Target, a protein-tyrosine-phosphatase from Bacillaceae: MIDIHCHILPGMDDGPKHIEESVEMAENAVSQGINTIIATPHHLNGSYDNYKPDIITAVAQLNDRLQADNIPLTILPGQETRINGEFVTDLENNQLLPLNETSSYLLVELPANHVPRYTKQLLFDLQLQNIKPIIVHPERNKEIIENPNILYDLSVMAA

Starting design, a 63-residue minibinder: QKHRKRSYDIALLIADGKLYALANIGGKFSSNKVELTREQLKKLINDDPEVPEIKENIVDEVF

Predicted complex (target, then binder):
């Protein structure tokens, strides 16, 4: 089983502070039948900025520790980026990190208080570049809570 | 609107003009996906519903 959205890298966001906490999380994941975690630290959310090279380095360091401790879990790189007007530009400049780095799947976080008016066009533009956006925890967005159909309308506009 | 008491997060995939729920088990997202209708979407956002039956898998597409 694969976990595709996990804050497991130490000291990068509101997840674990120290690598020992990351190891405990890894052991718990293995006990639940998980053999792969895609690490997805927050990026550009107003509190944390975790750039692609730093994520790749932290993934390598955690994998080295898990291997040394004989924990049968693989960590792969990923990123949870807050939606913003520079998404397509950042993607074109190889600044964003899809799941496992090379897949078509990109995690997208919405703000808590509204759905930005550019969201529909941005998600369409990403899909034109063969990116499949994954909107994480949409139930925390106040506008979506009030009108869940916004999400469905975002998905079908491409037609 | 009902206040959400969900113990886990939702992830929604947008692909090919469709909206899918990714399965979430124990506070983690699965790579399995289920296409959502409008009614299923409303239930998922506003309630703590059971995850619909899993029909497709994105694991091979991630690797």
């Amino acid at each position: 089983m694969i976990d595709i959205h996990c804050h497991i890298l130490p000291g990068m966001d509101d997840g674990p502070k120290h690598i020992e906490e990351s190891v405990e999380m890894a052991e718990n994941a293995v006990s639940q039948g998980i053999n792969t975690i895609i690490a997805t630290p927050h990026h550009l959310n107003g509190s944390y900025d975790n750039y692609k090279p730093d994520i790749i380095t932290a993934v390598a360091q955690l994998n080295d520790r898990l291997q040394a401790d004989n924990i049968p879990l693989t960590i792969l790189p990923g990123q949870e980026t807050r939606i913003n007007g520079e998404f397509v530009t950042d993607l074109e400049n190889n600044q964003l990190l899809p799941l496992n780095e090379t897949s078509s799947y990109l995690l997208v976080e919405l703000p808590a208080n509204h759905v930005p008016r550019y969201t529909k066009q941005l998600l369409f533009d990403l899909q034109l570049q063969n990116i499949k956006p994954i909107i994480v925890h949409p139930e925390r967005n106040k506008e979506i809570i009030e009108n869940p159909n916004i999400l469905y309308d975002l998905s079908v506009m491409a037609a | 609107q009902k206040h959400r008491k969900r113990s886990y997060d939702i992830a929604l995939l947008i692909a090919d003009g469709k909206l899918y729920a990714l399965a979430n088990i124990g506070g983690k997202f699965s790579s399995n996906k289920v296409e959502l209708t409008r009614e299923q979407l409303k239930k998922l956002i506003n309630d703590d519903p059971e995850v619909p039956e899993i029909k497709e898998n994105i694991v091979d597409e991630v690797f």

The site has three parts. The binder's first strand pairs with the target around Pro133 to His137. Its helix lies against a helical patch that includes target Pro148, Leu151 and Tyr152. Its loops reach the target's N-terminal strand and Tyr105.

All structures and outcomes here are model predictions, not experimental results. Each step makes swaps in the best binder so far, called the template, and is compared with it.

## Step 1: Three loop positions

Are lysine 28 to histidine, proline 49 to glutamate and valine 62 to isoleucine likely to harm binding? No, they are predicted to help, and all three enter the template. His28 trades the lysine's hydrogen bond to target Gln32 for one to Asp3. Ile62 keeps the valine's contacts with target Asn100 and Tyr105, while position 49 stays clear of the target. Binder Arg6 also gains a salt bridge to Glu139. No single swap can take the credit.

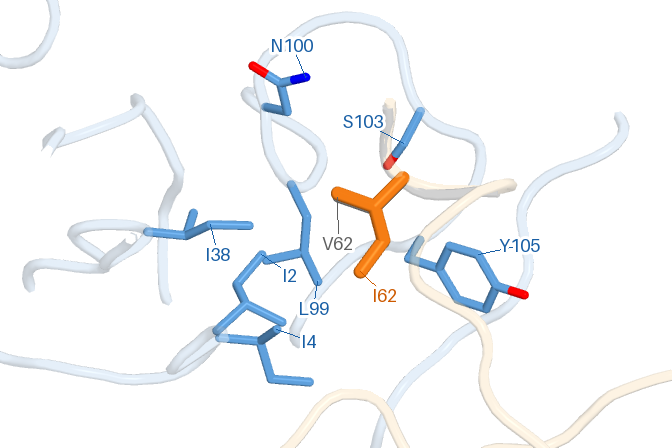
Valine 62 to isoleucine near target Asn100 and Tyr105, with the old side chain gray, the new one orange and target residues blue. Dashes in these pictures mark polar contacts in a single prediction; the text counts only contacts that most of the models share.

## Step 2: Positions 11 and 30

Is binding gained or reduced with alanine 11 to glutamate and serine 30 to valine? Gained, the prediction says, and both are carried forward. The old residues only graze the target. From the first strand, Glu11 reaches far enough to hydrogen-bond with target His5 and touch Val136, while Val30 gives its loop a nonpolar contact with Met1.

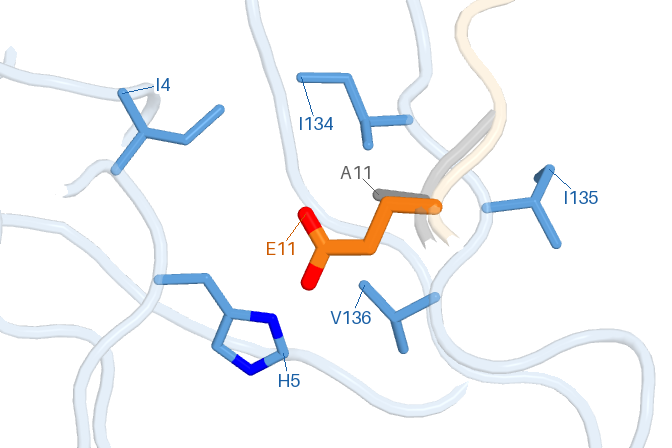
Alanine 11 to glutamate near target His5 and Val136.

## Step 3: Positions 13 and 29

With leucine 13 to threonine and phenylalanine 29 to methionine, would the binder hold on more firmly? No, less firmly in the model. The shorter Thr13 hydrogen-bonds to the target's Pro133 backbone but loses the leucine's contacts with Tyr105 and Lys132. Met29 still rests on target His5 and adds contacts with Asp3 and Ile4. Lost strand packing may be the cost, though the missing aromatic ring could also matter.

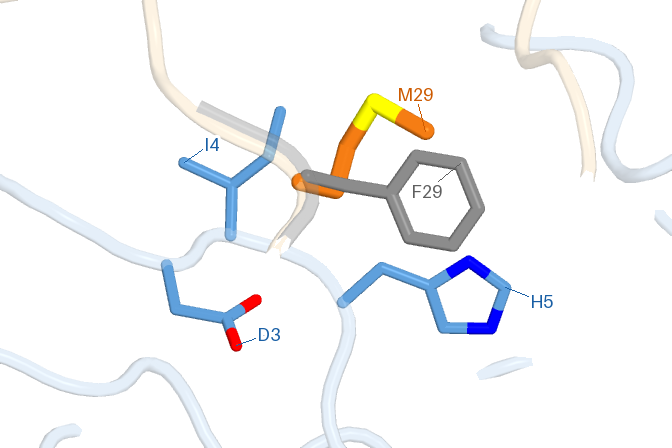
Phenylalanine 29 to methionine beside target Asp3, Ile4 and His5.

## Step 4: Loop and helix

What happens if we go with phenylalanine 29 to glycine and leucine 41 to tyrosine? Predicted binding gets much weaker. Gly29 has no side chain to lay against target His5, and its backbone bond moves from Ile4 to Asp3. In the helix, Tyr41 keeps target Leu151 but loses Tyr152. The binder shifts, and its Asp9 loses a salt bridge to Arg140.

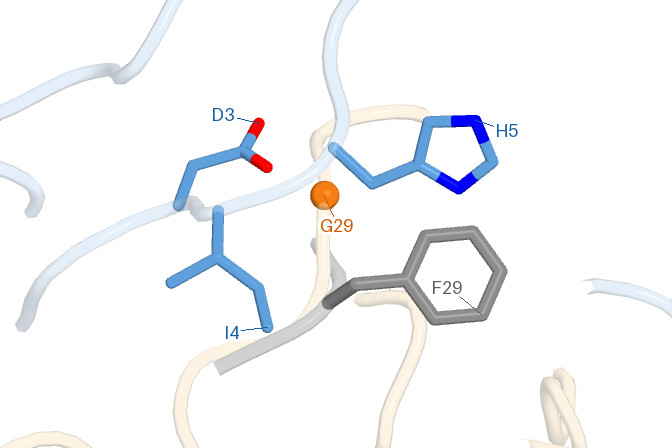
Phenylalanine 29 to glycine beside target Asp3, Ile4 and His5.

## Step 5: Two charged residues

Is the variant with glutamate 11 to serine and arginine 38 to tryptophan a stronger binder? No, it is predicted to be weaker. Ser11 loses the hydrogen bond to target His5. In the helix, Trp38 touches target Pro148, Asn149 and Tyr152 but cannot form the arginine's salt bridge with Asp153. The added packing apparently does not repay the lost polar contacts.

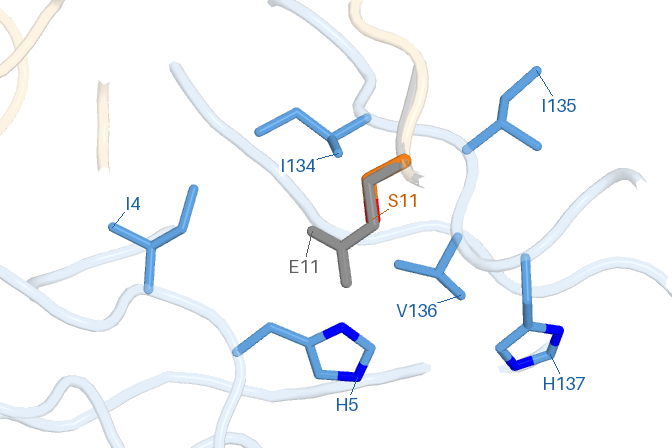
Glutamate 11 to serine near target His5 and Val136.

## Step 6: Strand and helix

Are isoleucine 14 to serine and lysine 42 to leucine likely to be harmful? Yes, very harmful by prediction, and the model cannot place the binder reliably. In the template, Ile14 pairs with the target's Pro133 backbone and sits against Leu154 and Ser155, whereas Lys42 only brushes Pro148. Losing the nonpolar strand residue is the likelier cause.

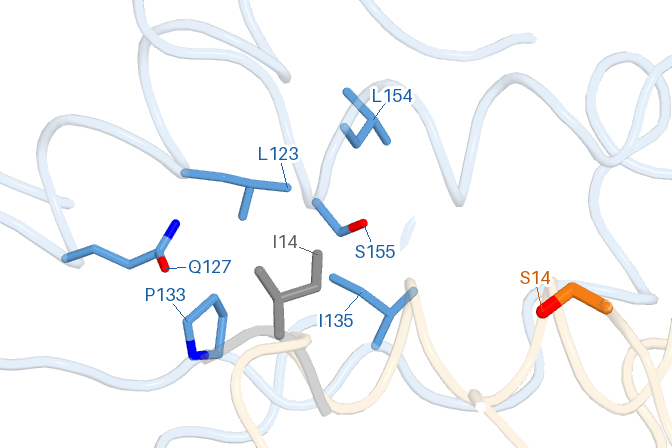
Isoleucine 14 to serine, laid onto the template's pose, near target Pro133, Leu154 and Ser155.

## Step 7: Positions 36 and 61

Is binding gained or reduced with leucine 36 to lysine and glutamate 61 to alanine? Sharply reduced, in the model. Loop position 36 loses a faint contact with target Tyr152. In the tail, Ala61 still touches target Tyr105 but gives up the hydrogen bond to it and the salt bridge to Lys132. Binder His28 also lets go of Asp3. This step cannot separate the two swaps.

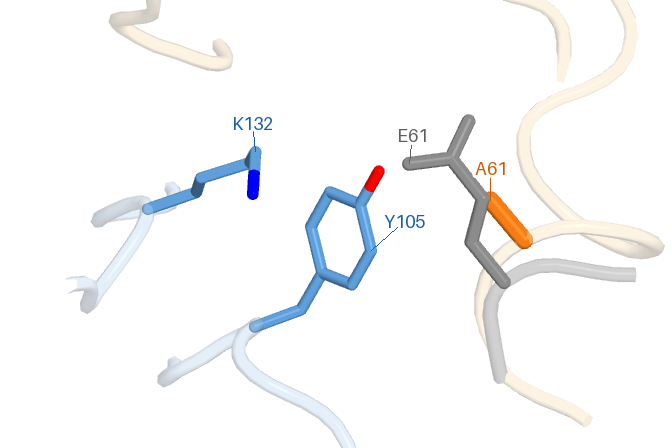
Glutamate 61 to alanine beside target Tyr105 and Lys132.

## Step 8: Helix and tail

With arginine 38 to tryptophan and isoleucine 58 to leucine, would the binder hold on more firmly? No, its predicted hold is far looser. Leu58 touches target Tyr105 just as isoleucine does. Trp38 again forfeits the Asp153 salt bridge, and binder Leu19 and Leu41 lose contact with Tyr152. Two setbacks with tryptophan suggest that this acidic spot prefers arginine.

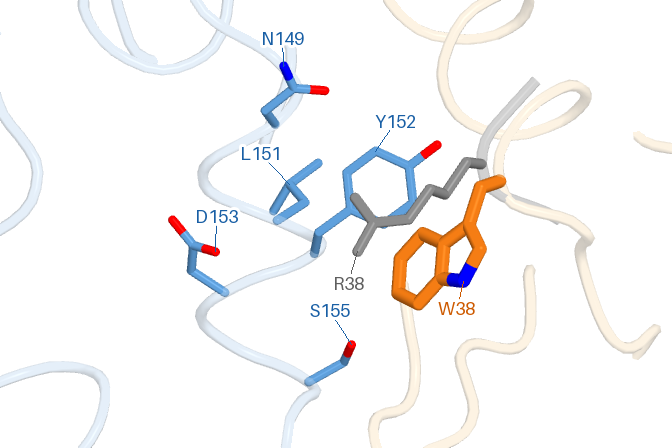
Arginine 38 to tryptophan near target Tyr152 and Asp153.

## Step 9: Positions 31 and 62

What happens if we go with serine 31 to histidine and isoleucine 62 to valine? Modelled binding gets weaker. Where serine skims target Ile2, His31 presses on Ile4, and binder Ile25 and Val30 lose Met1. Val62 keeps the backbone bond to target Asn100 and adds contact with Tyr105. The bulkier histidine may unsettle its loop.

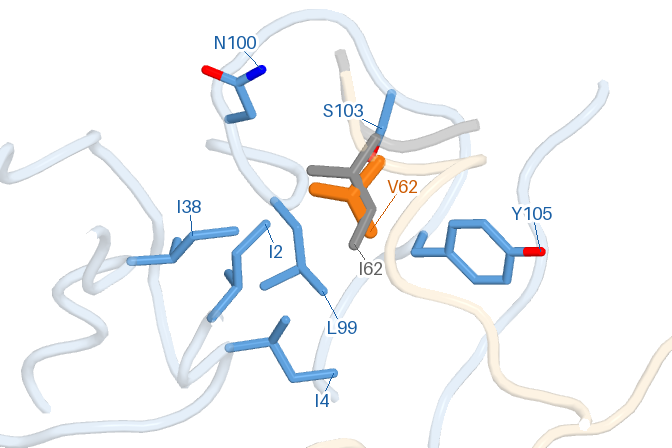
Isoleucine 62 to valine near target Asn100 and Tyr105.

## Step 10: Positions 31 and 41

Is the variant with serine 31 to alanine and leucine 41 to tyrosine a stronger binder? Yes, it is predicted to be stronger and becomes the template. Ala31, like serine, hardly meets the target. Tyr41 keeps the leucine's contacts with target Leu151 and Tyr152, reaches Pro148 and hydrogen-bonds to its backbone. This suggests that the glycine was the main trouble in step 4.

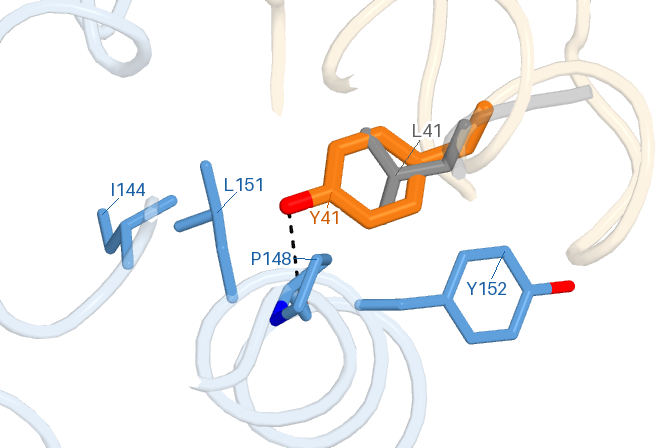
Leucine 41 to tyrosine against target Pro148, Leu151 and Tyr152.

## Step 11: Positions 25 and 44

Are isoleucine 25 to valine and leucine 44 to isoleucine likely to be harmful? Yes, the predicted harm is large. Loop position 25 touches target Met1 before and after, and helix position 44 has no lasting target contact either way. Yet the binder shifts, and its Asp9 loses His137 and Arg140. The swapped residues' contacts do not explain this.

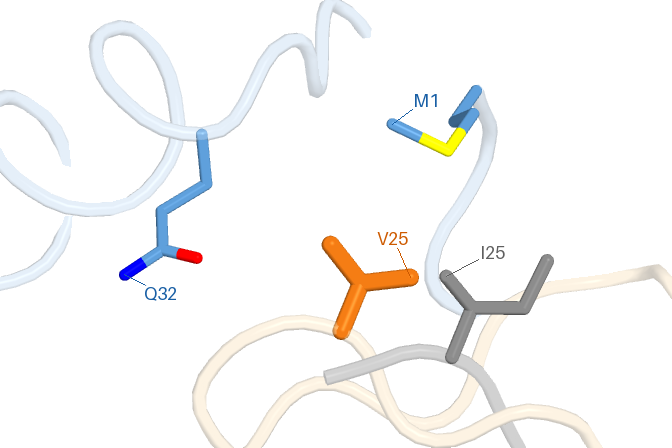
Isoleucine 25 to valine near target Met1 and Gln32.

## Step 12: Positions 20 and 28

Is binding gained or reduced with tyrosine 20 to tryptophan and histidine 28 to arginine? Greatly reduced in the prediction, which yields no dependable complex. The template's His28 hydrogen-bonds to target Asp3 and Gln32 while nestling against Ala29 and Ile34, a fit arginine may not match. Position 20, in the second strand, has no stable target contact, but tryptophan could disturb the binder's fold.

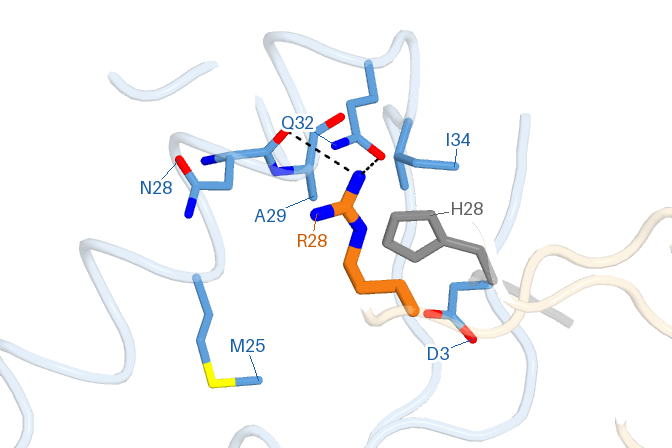
Histidine 28 to arginine near target Asp3, Ala29, Gln32 and Ile34.

## Step 13: Loop, helix and tail

With alanine 31 to isoleucine, tyrosine 41 to threonine and isoleucine 62 to valine, would the binder hold on more firmly? No, far less firmly by prediction, with no trustworthy pose. Threonine is probably too short to span target Pro148, Leu151 and Tyr152. Ile31 may crowd its loop near target Ile2, and Val62 shrinks a side chain that meets Tyr105.

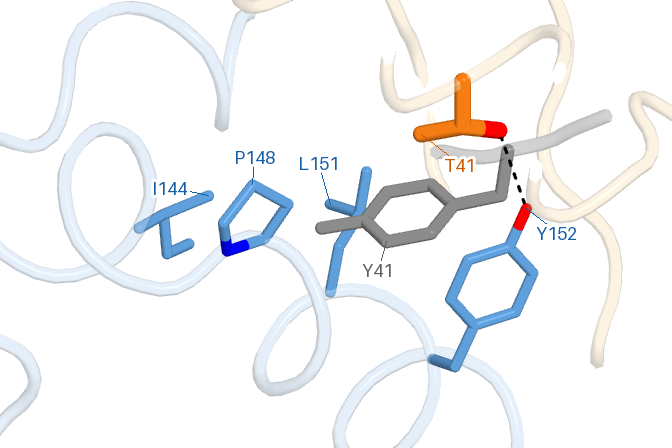
Tyrosine 41 to threonine near target Pro148, Leu151 and Tyr152.

## Step 14: Positions 54 and 63

What happens if we go with isoleucine 54 to alanine and phenylalanine 63 to leucine? Predicted binding improves, and both swaps join the template. Loop position 54 stays off the target, and the terminal Leu63 keeps target Ile2 but loses Leu76. The gains appear elsewhere: binder Gly17 hydrogen-bonds to Met157, Lys42 bonds to Asn149, and Ile62 meets Leu99. Smaller side chains may let the binder settle better.

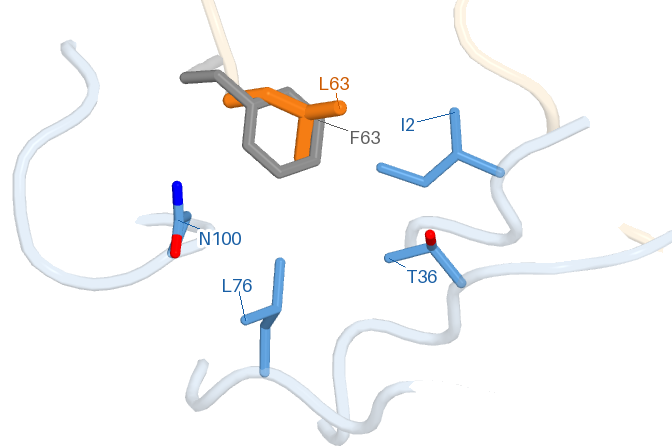
Phenylalanine 63 to leucine near target Ile2 and Leu76.

## Step 15: Alanine and tyrosine

Is the variant with alanine 31 to aspartate and tyrosine 41 to phenylalanine a stronger binder? No, it is expected to be weaker. Phe41 retains the tyrosine's packing but has no hydroxyl to bond with the target's Pro148 backbone. Asp31 puts a charge against nonpolar target Ile2. Either could be costly.

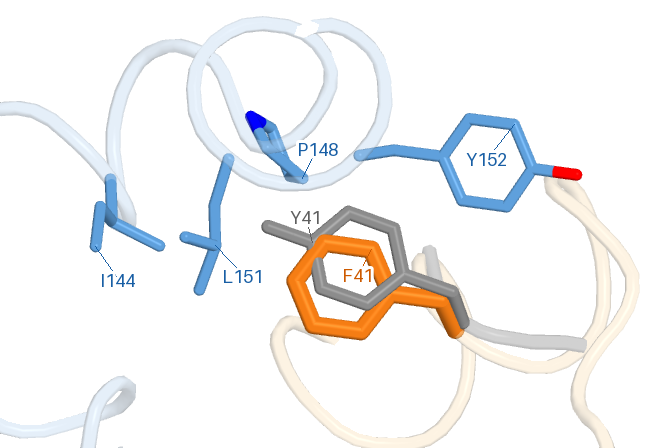
Tyrosine 41 to phenylalanine against target Pro148, Leu151 and Tyr152.

## Step 16: Positions 9, 45 and 61

Are aspartate 9 to isoleucine, isoleucine 45 to valine and glutamate 61 to alanine likely to be harmful? No, they are likely neutral in the model, and the template stays. Ile9 loses the salt bridge to target Arg140 but also removes a negative charge near Glu139, which may compensate. Val45 withdraws from the target's Pro138, Ile144 and Pro148 patch. Ala61 again loses its polar bonds, so its tolerance here casts suspicion on Lys36 in step 7.

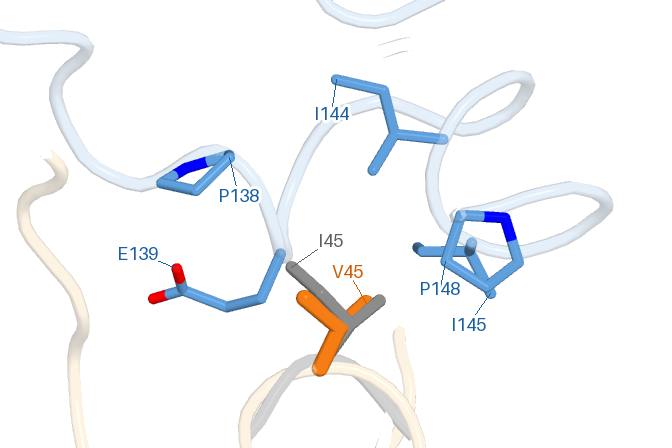
Isoleucine 45 to valine near target Pro138, Ile144 and Pro148.

## Step 17: Positions 25 and 29

Is binding gained or reduced with isoleucine 25 to valine and phenylalanine 29 to lysine? Heavily reduced, the model predicts. Val25 moves from target Met1 to Gln32. Lys29 still touches target His5, but its backbone bond slips from Ile4 to Asp3. The binder shifts, echoing steps 4 and 11, so either swap may be responsible.

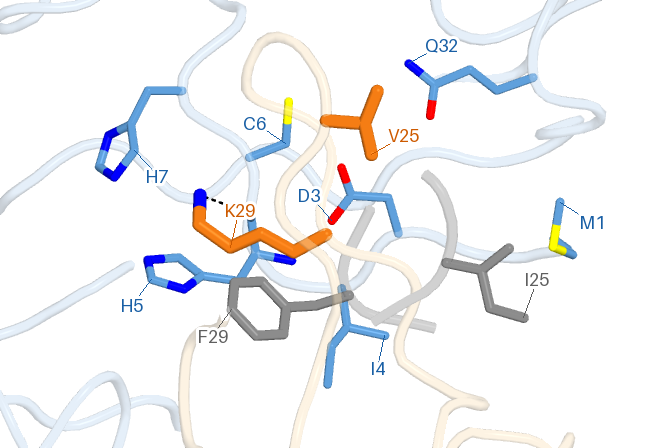
Phenylalanine 29 to lysine and isoleucine 25 to valine near target Met1, Asp3, His5 and Gln32.

## Step 18: Positions 12 and 61

With leucine 12 to alanine and glutamate 61 to aspartate, would the binder hold on more firmly? No, about as firmly by prediction, so neither is kept. Ala12 loses target Pro138 but preserves the backbone pairing with Ile135, which may matter more. The shorter Asp61 still hydrogen-bonds to target Tyr105 but loses the Lys132 salt bridge.

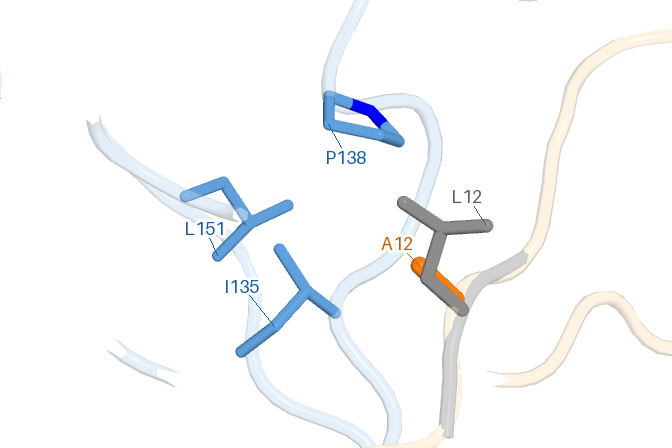
Leucine 12 to alanine near target Ile135 and Pro138.

## Step 19: Positions 9, 13 and 19

What happens if we go with aspartate 9 to glutamate, leucine 13 to alanine and leucine 19 to glutamate? Predicted binding gets much weaker. Glu9 keeps the salt bridge to target Arg140 but leaves His137. Ala13 loses the leucine's packing against target Tyr105, Lys132 and Ile134. Glu19 still meets target Tyr152 and Ser155, now with a charge. Replacing the two leucines probably costs most.

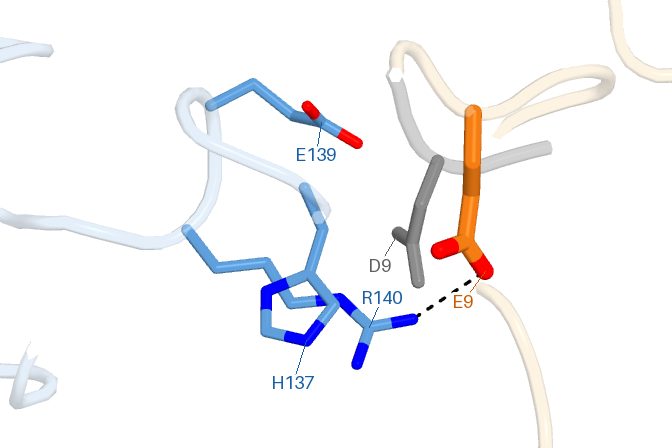
Aspartate 9 to glutamate near target His137, Glu139 and Arg140.

## What the target wants

The best design comes from step 14 and carries the swaps of steps 1, 2, 10 and 14. It is predicted to bind far better than the start, with a confidently modelled interface.

Final design: QKHRKRSYDIELLIADGKLYALANIGGHFVANKVELTREQYKKLINDDEEVPEAKENIVDEIL

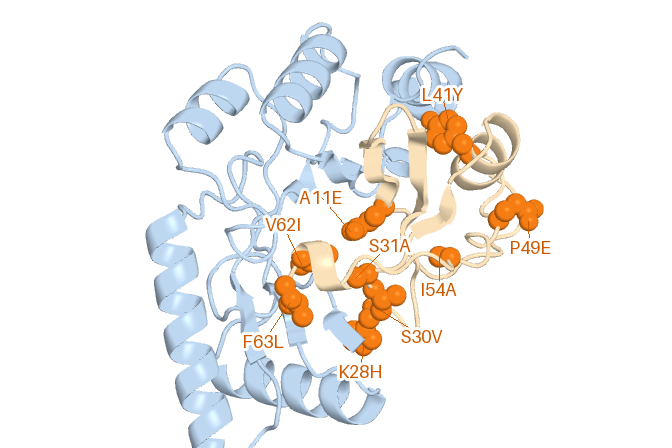
The final complex, with the target pale blue, the binder pale orange and side chains that differ from the start as orange spheres.

Because swaps come in groups, each preference is an inference. The predictions favor a binder strand paired along target Pro133 to His137, with Glu11 reaching His5 and sizeable nonpolar side chains at 13 and 14. On the binder's helix, they favor Arg38 opposite Asp153, and Tyr41, which offers both a ring and a hydroxyl to the Pro148 patch. Near the target's N-terminus, they favor binder Ile25, His28, Phe29, Val30 and a small residue at 31, along with nonpolar Ile62 and Leu63 in the tail.

Binder positions 9, 12, 45 and 61 look more forgiving. The predictions argue against shrinking 13 or 14, replacing Phe29, enlarging 31, putting tryptophan at 38, or introducing a charge at 19 or 36.